# Mutating an antibody Fv against an ArsR family regulator

The target is an ArsR family transcriptional regulator from Planctomycetia.

Target sequence: MTAAMSQPSEPSDVPGVDACASYLKALADPHRLQIIRALQQGAMSVSDIALLLELEIANASHHLRVLYHAQIVTTHKEGKFVYYDLNPAFLKSKAASSFDFGCCKFDLRNLE

Starting Fv, numbered sequentially along each chain: VH: QVQLQQSRAELARPGASVKMSCKASGYTATYLPMQWVKQRPGQALEWIGYIIPADGETKNNQKFKDKATLTADKSSSTAYMQLSSLTSDDSAVYYCARLFDVNEYWGQGTTLTVSS VL: DIVLTQSPAILSVTPGDSVSLSCRASQSVLKLLHWYQQRSHESPRLLITYAKHLASGIPSRFSGNGSGTDFTLNINSVETEDFGMYFCQQLAYLPSTFGGGTKLEIK

This is the structural model for those sequences.
């Protein structure tokens, strides 16, 4: 399969293997995990994310594109600025540092 | 050039409610959080919560969930905070602030005095 | 909730001294920590974003470092306008929290 299968809107659906692997691949980077944790506080511009990661704007944009393509983040455009935010579908866990994909749950509090 | 202008000082009695405002002028990023912060005289800052003006989403500190209600009017670029069931502990300066790059903007503060 | 512990509570110095202010988090907040200055009767003023990045218009005598749980604000050669309160804020967990502050006062 070249794309993740869309699941029916069942209340307790768990993503299929391909979708789950896609999420894990997108999170397999320290910078992208830091981005996810920061976005729990609200949307951020690419400039703020670049400052957080201590990266050039182009490199920060790359990480955000990886997360966007995996559907982990969404974008908002207002004027000439683009802001990134977490996709609401992944905010089902109530732990402050927890991110829930259905098939797995990440607890970001214990990152070293 | 962005400025946050807060409403004038309030004097209230215990048990009343007040609604204070925070108006943004200049460039407005409605998808960024507008936060509210409490500071009692001589005390540290306490985070109350934030609102995202674009869609009205809020995140509240649990400590304030029954005290503070956050709303926004996107068309007037104004955020509001209503404080209910006032007590003397609610006497403080209240700030609005918007997080944005290295150019974070703070309002001048609204002083609330609750006295019998 | 993440507790931010600032020390010392009061720091008495002479203008020209160099000082370090500490902010310690009860668990890792990565680099999601800001520093603020608040002079008497003023709104907070952003000094440092993301542990180490100097905010716009802030003099280079201010600097920050740290990651995880231990953060430091440094003021090289304190000037008279630097006296006041200093706070840290963490942005890694909801609710966002502030430290109790350090008062920088003239000796």
């Amino acid at each position: 399969m070249t794309a993740a299968m869309s699941q029916p809107s069942e209340p307790s659906d768990v993503p299929g293997v391909d979708a789950c692997a896609s999420y894990l691949k997108a999170l397999a980077d320290p910078h992208r995990l830091q981005i996810i944790r920061a976005l729990q506080q609200g949307a951020m511009s690419v400039s703020d994310i670049a400052l957080l990661l201590e990266l050039e704007i182009a490199n920060a944009s790359h990480h955000l594109r990886v997360l966007y393509h995996a559907q982990i983040v969404t974008t908002h455009k207002e004027g000439k600025f683009v802001y990134y935010d977490l996709n609401p579908a992944f905010l089902k866990s109530k732990a402050a540092s927890s991110f829930d994909f259905g098939c797995c749950k990440f607890d970001l509090r214990n990152l070293e | 050039q962005v400025q946050l202008q807060q409403s004038r000082a309030e004097l209230a009695r215990p048990g009343a409610s007040v609604k204070m405002s925070c108006k943004a002028s200049g460039y407005t990023a409605t998808y960024l959080p507008m936060q509210w912060v409490k500071q009692r005289p001589g005390q540290a800052l306490e985070w109350i919560g934030y609102i995202i003006p674009a869609d009205g989403e809020t995140k509240n500190n649990q400590k304030f969930k029954d005290k503070a209600t956050l709303t926004a009017d996107k068309s007037s670029s104004t955020a509001y905070m209503q404080l209910s069931s006032l007590t003397s502990d609610d006497s403080a300066v209240y700030y609005c602030a918007r997080l944005f790059d290295v150019n974070e903007y703070w309002g001048q503060g609204t002083t609330l005095t609750v006295s019998s | 909730d993440i507790v931010l512990t600032q020390s010392p509570a009061i720091l008495s110095v002479t203008p020209g001294d160099s000082v370090s202010l500490s902010c310690r988090a009860s668990q890792s907040v990565l680099k999601l920590l800001h520093w603020y200055q608040q002079r008497s009767h003023e709104s907070p003023r952003l000094l440092i974003t993301y542990a180490k990045h100097l905010a716009s218009g802030i003099p280079s005598r201010f600097s920050g470092n740290g990651s995880g749980t231990d953060f430091t604000l440094n003021i090289n050669s304190v000037e008279t306008e630097d006296f006041g309160m200093y706070f840290c804020q963490q942005l890694a967990y909801l609710p966002s929290t502030f430290g109790g502050g350090t008062k920088l006062e003239i000796k």

All structures and changes in binding described here are computed predictions, not measurements.

Design 1. Heavy-chain L32F + light-chain K31F + light-chain A92V replaces a leucine resting on target Tyr83, a lysine salt-bridged to target Glu54, and an alanine grazing target Arg37 and Gln41. Compared with the starting Fv, this produces looser predicted binding. No reliable binding arrangement emerges, so the lost salt bridge and added bulk are only possible causes. The starting Fv remains the working design.

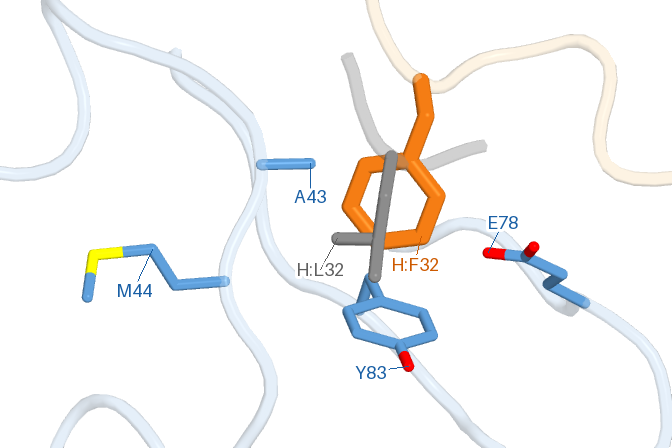
Heavy-chain L32F near target Ala43, Met44, Glu78 and Tyr83, with the old side chain gray, the new one orange and target residues blue. Throughout, dashed lines are the polar contacts of just the one model drawn; the text goes by what most predictions agree on, which may be fewer bonds.

Design 2. In heavy-chain Y31W + light-chain L91V, the original tyrosine lies against target His76 and Glu78, and the leucine's backbone hydrogen-bonds to target Gln41. When the pair is introduced, predicted binding improves greatly, and both mutations enter the working design. Tryptophan stays against His76 and bonds to Glu78 through its backbone, while valine keeps the Gln41 bond and adds packing. A broader ring and a compact branched side chain may fit these patches better, although their contributions cannot be separated.

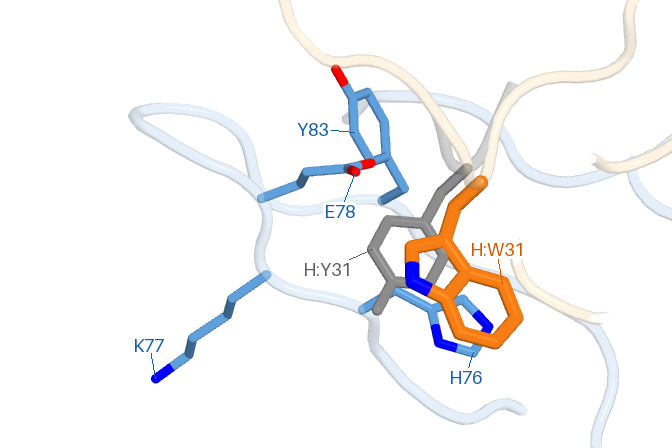
Heavy-chain Y31W with target His76, Lys77, Glu78 and Tyr83.

Design 3. Heavy-chain F100L + light-chain L94I changes a phenylalanine touching target Phe81 and a leucine touching target Gln41. The Fv ends up binding worse in the prediction, and the working design stands. The new heavy-chain leucine finds no lasting contact, and the isoleucine only brushes target Gln40 and Gln41. Both replacements are hydrophobic, which suggests that reach and shape matter beyond oiliness.

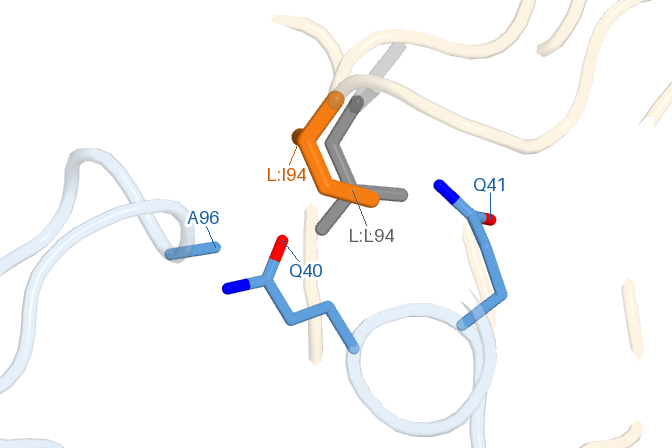
Light-chain L94I with target Gln40, Gln41 and Ala96.

Design 4. Light-chain Y50F + A92N alters a tyrosine that sits among target Met44, Asp48, Leu51 and Leu52 and hydrogen-bonds to Asp48, plus an alanine that meets target Arg37 through packing and a backbone bond. After these mutations, the Fv shows a predicted loss in affinity, so neither is kept. Phenylalanine retains the hydrophobic neighbors but loses Asp48; asparagine bonds to Arg37 without packing against it. The missing hydroxyl is a plausible cost, as is the lost alanine contact.

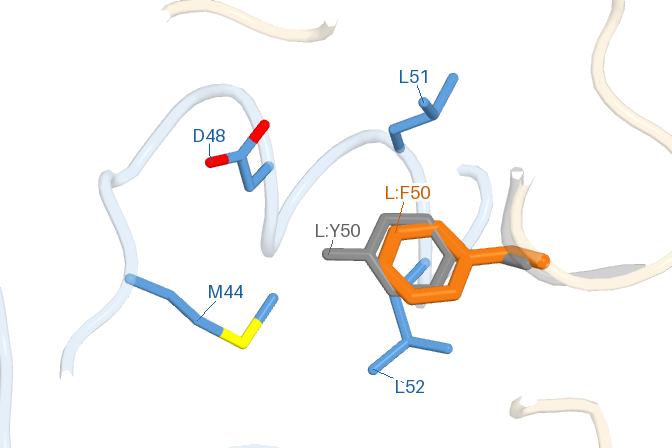
Light-chain Y50F among target Met44, Asp48, Leu51 and Leu52.

Design 5. Light-chain Y50W + L94V replaces the same Asp48-bonded tyrosine and the leucine against target Gln41. Relative to the working design, it yields looser modelled binding and is dropped. Tryptophan touches target Met44 and Leu52 but gives up Asp48 and Leu51, and valine hardly reaches Gln41. A larger ring apparently need not cover more of this helix.

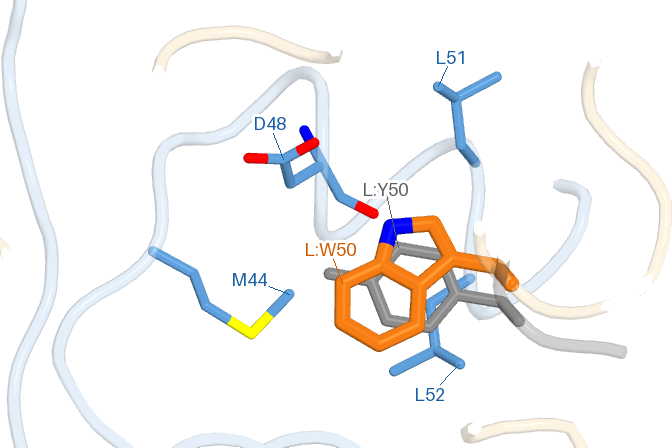
Light-chain Y50W among target Met44, Asp48, Leu51 and Leu52.

Design 6. Heavy-chain P33W + light-chain K52F exchanges a proline skimming target Gln41, Gly42 and Ala43, and a lysine that lies against target Glu54 in a salt bridge. With both introduced, predicted binding declines sharply, and the working design is unchanged. The complex cannot be modelled with confidence. Tryptophan may crowd a close approach to the target, and phenylalanine cannot complement a negative charge.

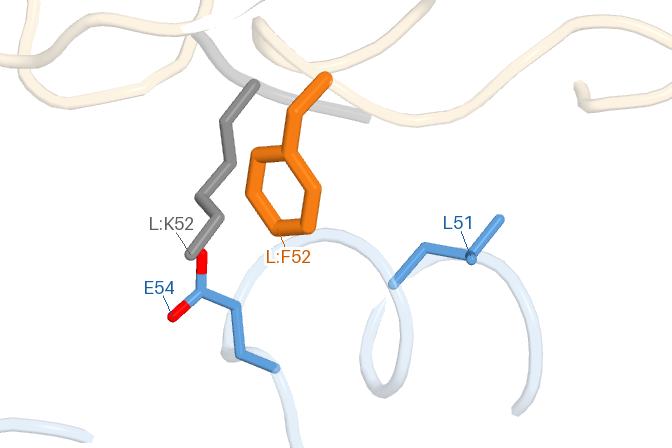
Light-chain K52F beside target Leu51 and Glu54.

Design 7. Heavy-chain P33F + light-chain V91Y + light-chain L94F puts aromatic rings in place of that proline and two residues packed against target Gln41, the valine also bonding to it through its backbone. The Fv is predicted to bind far worse, and all three are discarded. Again there is no dependable structure to inspect. Since all three sites border Gln41, overcrowding is a reasonable guess.

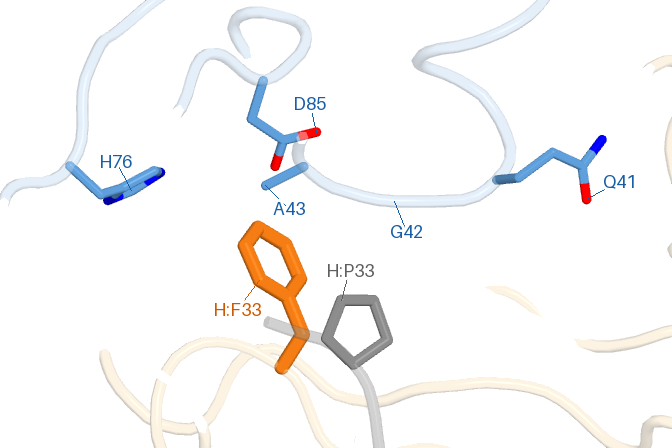
Heavy-chain P33F with target Gln41, Gly42, Ala43, His76 and Asp85.

Design 8. Light-chain S28R + Y93V removes a serine bonded to the backbone of target Leu111, and a tyrosine that rests on target Arg37 and hydrogen-bonds with target Gln41 and Asn110. Afterward, predicted affinity is about level with the working design, which is retained. Arginine only grazes target Arg37 and Glu112, and valine has no stable partner. The contacts do not readily explain this tolerance; perhaps those near the target's C-terminus contribute little.

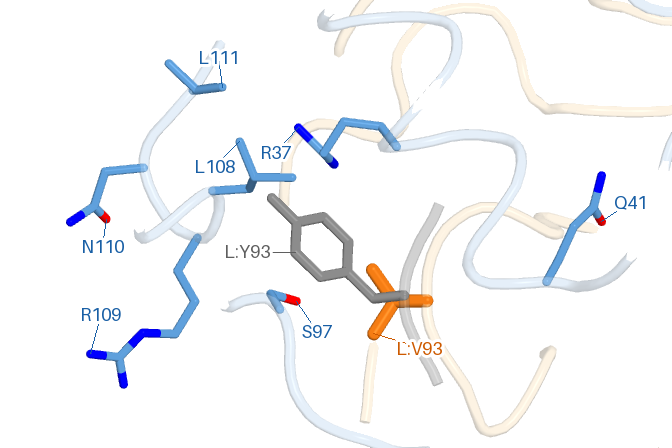
Light-chain Y93V with nearby target residues including Arg37, Gln41 and Asn110.

Design 9. Heavy-chain A29D + light-chain A92P changes two alanines, the first just reaching target Glu78 and the second packed and backbone-bonded to target Arg37. Against the working design, this produces much looser predicted binding and is set aside. With no trustworthy complex, the reasons are chemical inferences: aspartate brings a negative charge toward Glu78, while proline restricts the loop and lacks a backbone amide hydrogen.

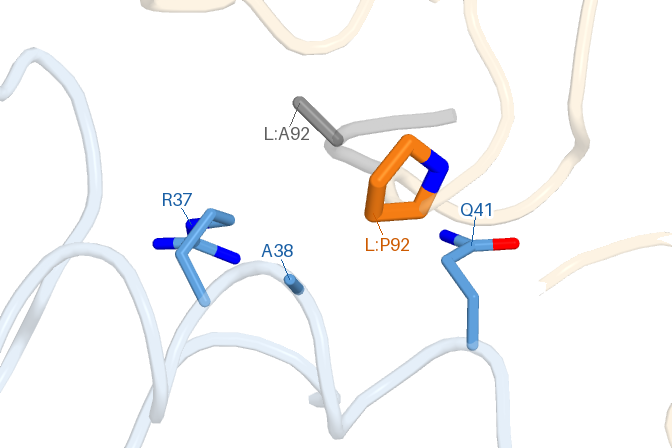
Light-chain A92P laid onto the earlier design's pose, with target Arg37, Ala38 and Gln41.

Design 10. Heavy-chain T30R + light-chain K52N replaces a threonine holding target Glu78 by packing and by side-chain and backbone hydrogen bonds, and the lysine paired with target Glu54. When these are introduced, computed binding declines, so neither is carried forward. Arginine keeps only the backbone bond, and asparagine trades the salt bridge for a hydrogen bond. Both acidic sites seem less well held: placing a positive residue near an acid does not guarantee a salt bridge.

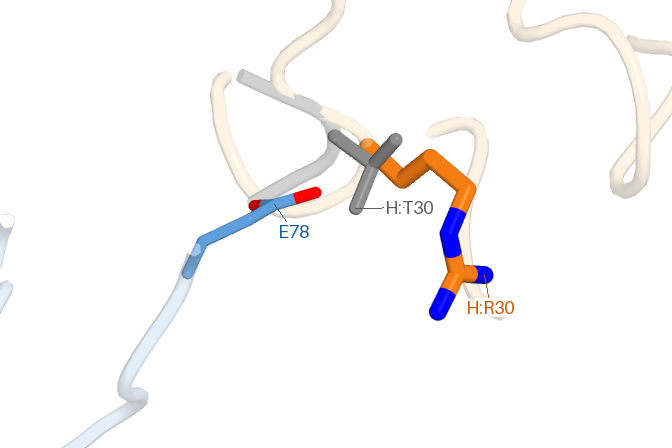
Heavy-chain T30R beside target Glu78.

Design 11. Heavy-chain W31R + V102G alters the tryptophan contacting target His76 and Glu78 and a valine lying on target Ser47 and Asp48. The Fv ends up with weaker predicted binding, leaving the working design in place. Arginine preserves the tryptophan's contacts and adds target Tyr83, while glycine's backbone bonds to Asp48. These local contacts do not explain the decline, though some packing on target Phe81 and Gln41 disappears elsewhere.

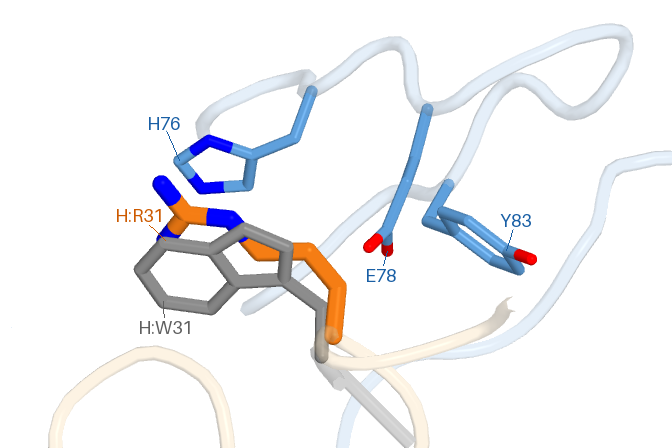
Heavy-chain W31R with target His76, Glu78 and Tyr83.

Design 12. Heavy-chain L99F + F100Q + V102G reworks CDR-H3, where leucine touches target Asp48, phenylalanine touches target Phe81, and valine touches target Ser47 and Asp48. After these mutations, the Fv shows a large predicted gain in affinity and becomes the working design. The new phenylalanine lies against Asp48, glutamine brushes it, and glycine offers it a backbone hydrogen bond. Heavy-chain Tyr27 now contacts Phe81, and heavy-chain Trp31 reaches target Tyr83. The loop may let the heavy chain settle more favorably, but glycine also appears in design 11, so it does not ensure a gain.

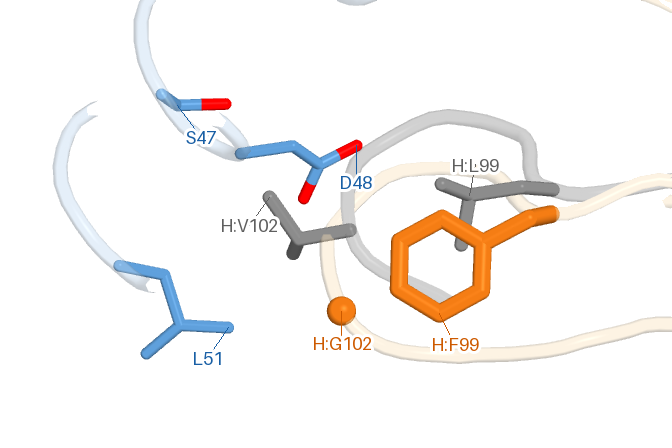
Heavy-chain V102G + L99F with target Ser47, Asp48 and Leu51.

Design 13. Heavy-chain F99R + light-chain A92G replaces the phenylalanine on target Asp48 and the alanine on target Arg37. Compared with the working design, it produces roughly equivalent predicted binding and is not adopted. Arginine keeps the packing and adds a salt bridge to Asp48, whereas glycine barely reaches target Arg37 and Gln40. A gain and a loss may cancel, or both may be small.

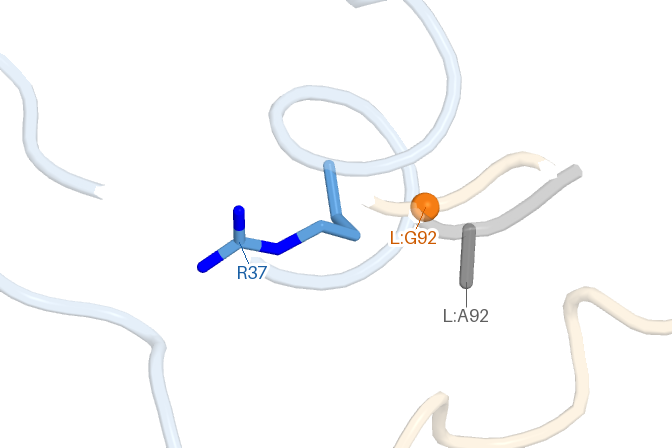
Light-chain A92G beside target Arg37.

Design 14. Heavy-chain W31Y + heavy-chain G102V + light-chain V91L restores three starting residues. Beforehand, tryptophan spans target His76, Glu78 and Tyr83, glycine bonds to target Asp48, and valine rests on target Gln41. With the reversions in place, predicted binding declines steeply, and the working design stands. Tyrosine misses Tyr83, and neighboring heavy-chain Thr30 loses its packing and side-chain bond to Glu78. The other two sites keep their partners, hinting at a weakened CDR-H1 without isolating it.

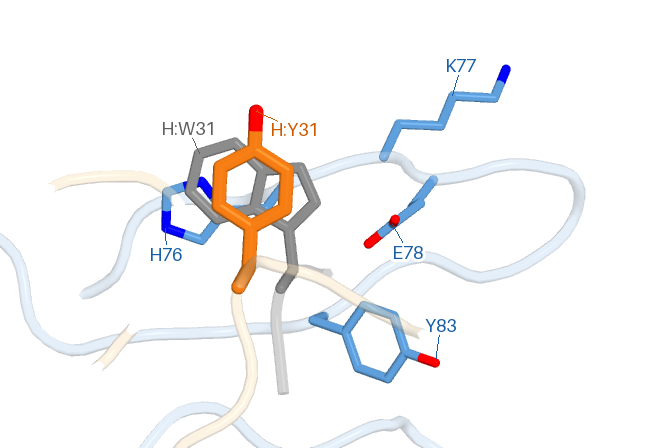
Heavy-chain W31Y with target His76, Lys77, Glu78 and Tyr83.

Design 15. Light-chain L30V + V91I changes a leucine spanning target Arg37, Leu111 and Glu112 and the valine on target Gln41. The Fv is expected to bind worse, so the pair is dropped. Isoleucine keeps Gln41 and adds a backbone bond, but the new valine scarcely reaches the leucine's partners, and light-chain Tyr93 stops packing on Arg37. Thinner coverage of that arginine is the likelier cost.

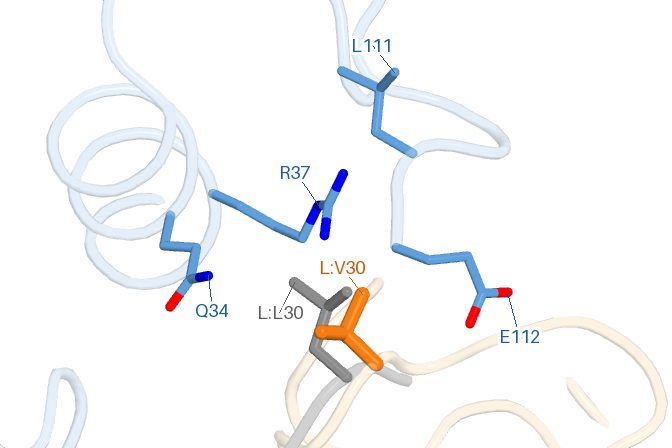
Light-chain L30V with target Gln34, Arg37, Leu111 and Glu112.

Design 16. Heavy-chain T30E + D101S replaces the threonine gripping target Glu78 and an aspartate whose backbone bonds to target Asp48 despite their like charges. Afterward, the Fv shows approximate parity in predicted affinity, and the working design is kept. Serine preserves the backbone bond without the charge conflict. Glutamate retains packing and a backbone bond to Glu78 but loses the side-chain bond, possibly offsetting that relief.

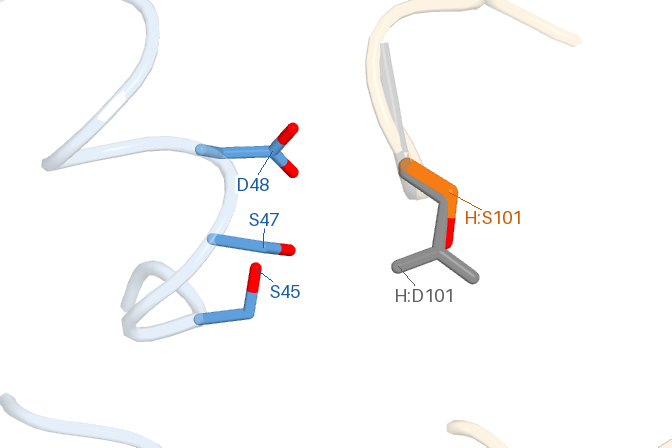
Heavy-chain D101S with target Ser45, Ser47 and Asp48.

Design 17. Heavy-chain Y50N + light-chain Y50L + light-chain L94T alters, respectively, a tyrosine covering target Gln41 and Gly42 and bonded to the latter's backbone, a tyrosine on target Leu51 and Leu52, and a leucine on target Gln40. This produces far looser predicted binding than the working design and is discarded. Asparagine loses steady contact, leucine keeps both target leucines, and threonine hydrogen-bonds to Gln41. Light-chain Val91 and Ala92 also lose packing, so the region around Gln41 probably loosens.

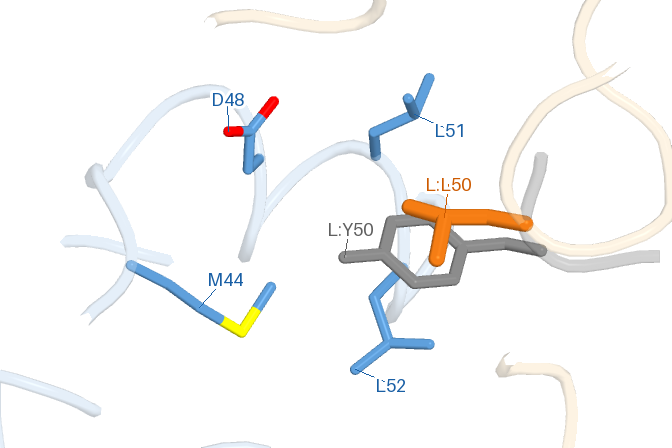
Light-chain Y50L among target Met44, Asp48, Leu51 and Leu52.

Design 18. Heavy-chain L32A + E104M changes the leucine on target Tyr83 and a glutamate with no persistent target contact. When they are introduced, predicted binding improves, and both join the working design. Alanine still touches Tyr83, and methionine finds no steady partner. Heavy-chain Tyr27 gains packing and a hydrogen bond with target Lys80, heavy-chain Ala29 meets target Phe81, and the charge of heavy-chain Asp101 no longer sits close to target Asp48. The smaller side chain may let CDR-H1 approach more closely, while removing an acid may help CDR-H3.

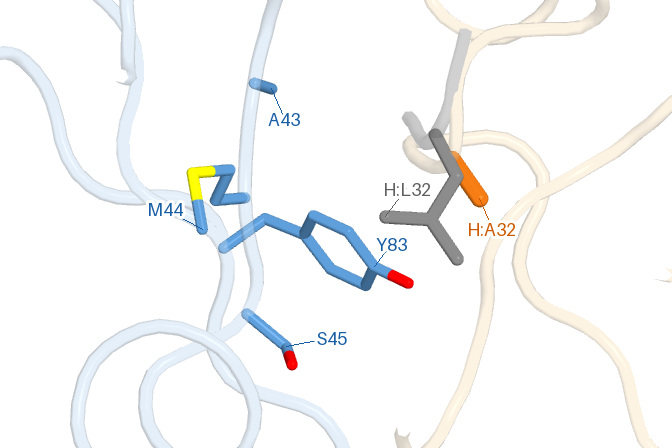
Heavy-chain L32A with target Ala43, Met44, Ser45 and Tyr83.

Design 18 is the best overall, with a confidently modelled interface and far better predicted binding than the start. It carries heavy-chain Y31W + L32A + L99F + F100Q + V102G + E104M and light-chain L91V.

Final sequence: VH: QVQLQQSRAELARPGASVKMSCKASGYTATWAPMQWVKQRPGQALEWIGYIIPADGETKNNQKFKDKATLTADKSSSTAYMQLSSLTSDDSAVYYCARFQDGNMYWGQGTTLTVSS VL: DIVLTQSPAILSVTPGDSVSLSCRASQSVLKLLHWYQQRSHESPRLLITYAKHLASGIPSRFSGNGSGTDFTLNINSVETEDFGMYFCQQVAYLPSTFGGGTKLEIK

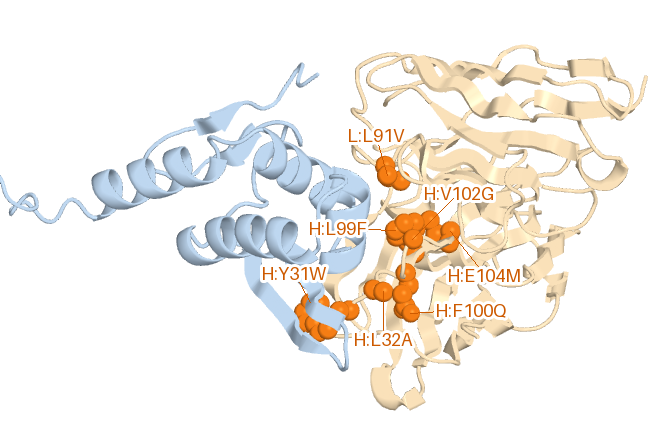
The whole final complex, with the target pale blue, the Fv pale orange and side chains that differ from the start as orange spheres.

What the predictions favor comes from combined mutations, so preferences at single positions remain inferences. Against target His76, Glu78, Phe81 and Tyr83, they favor a CDR-H1 with hydrogen-bonding heavy-chain Thr30, broad aromatic Trp31 and small Ala32. At target Asp48, they favor backbone hydrogen bonds from heavy-chain positions 101 and 102, with glycine at 102 accompanied by Phe99 and Gln100, and uncharged methionine at 104. Arginine at heavy-chain 99 and serine at 101 appear tolerated.

Around target Arg37 and Gln41, the predictions favor an aromatic heavy-chain Tyr50 and closely fitted aliphatic residues: light-chain Leu30, Val91, Ala92 and Leu94. Target Leu51 and Leu52 suit light-chain Tyr50, and target Glu54 suits the positive charges of light-chain Lys31 and Lys52. The changes to avoid are those that accompany predicted losses: bulky rings at heavy-chain 33 or light-chain 91 and 94, proline at light-chain 92, shorter side chains at light-chain 30 or 94, replacement of either chain's Tyr50, and removal of the lysines facing Glu54.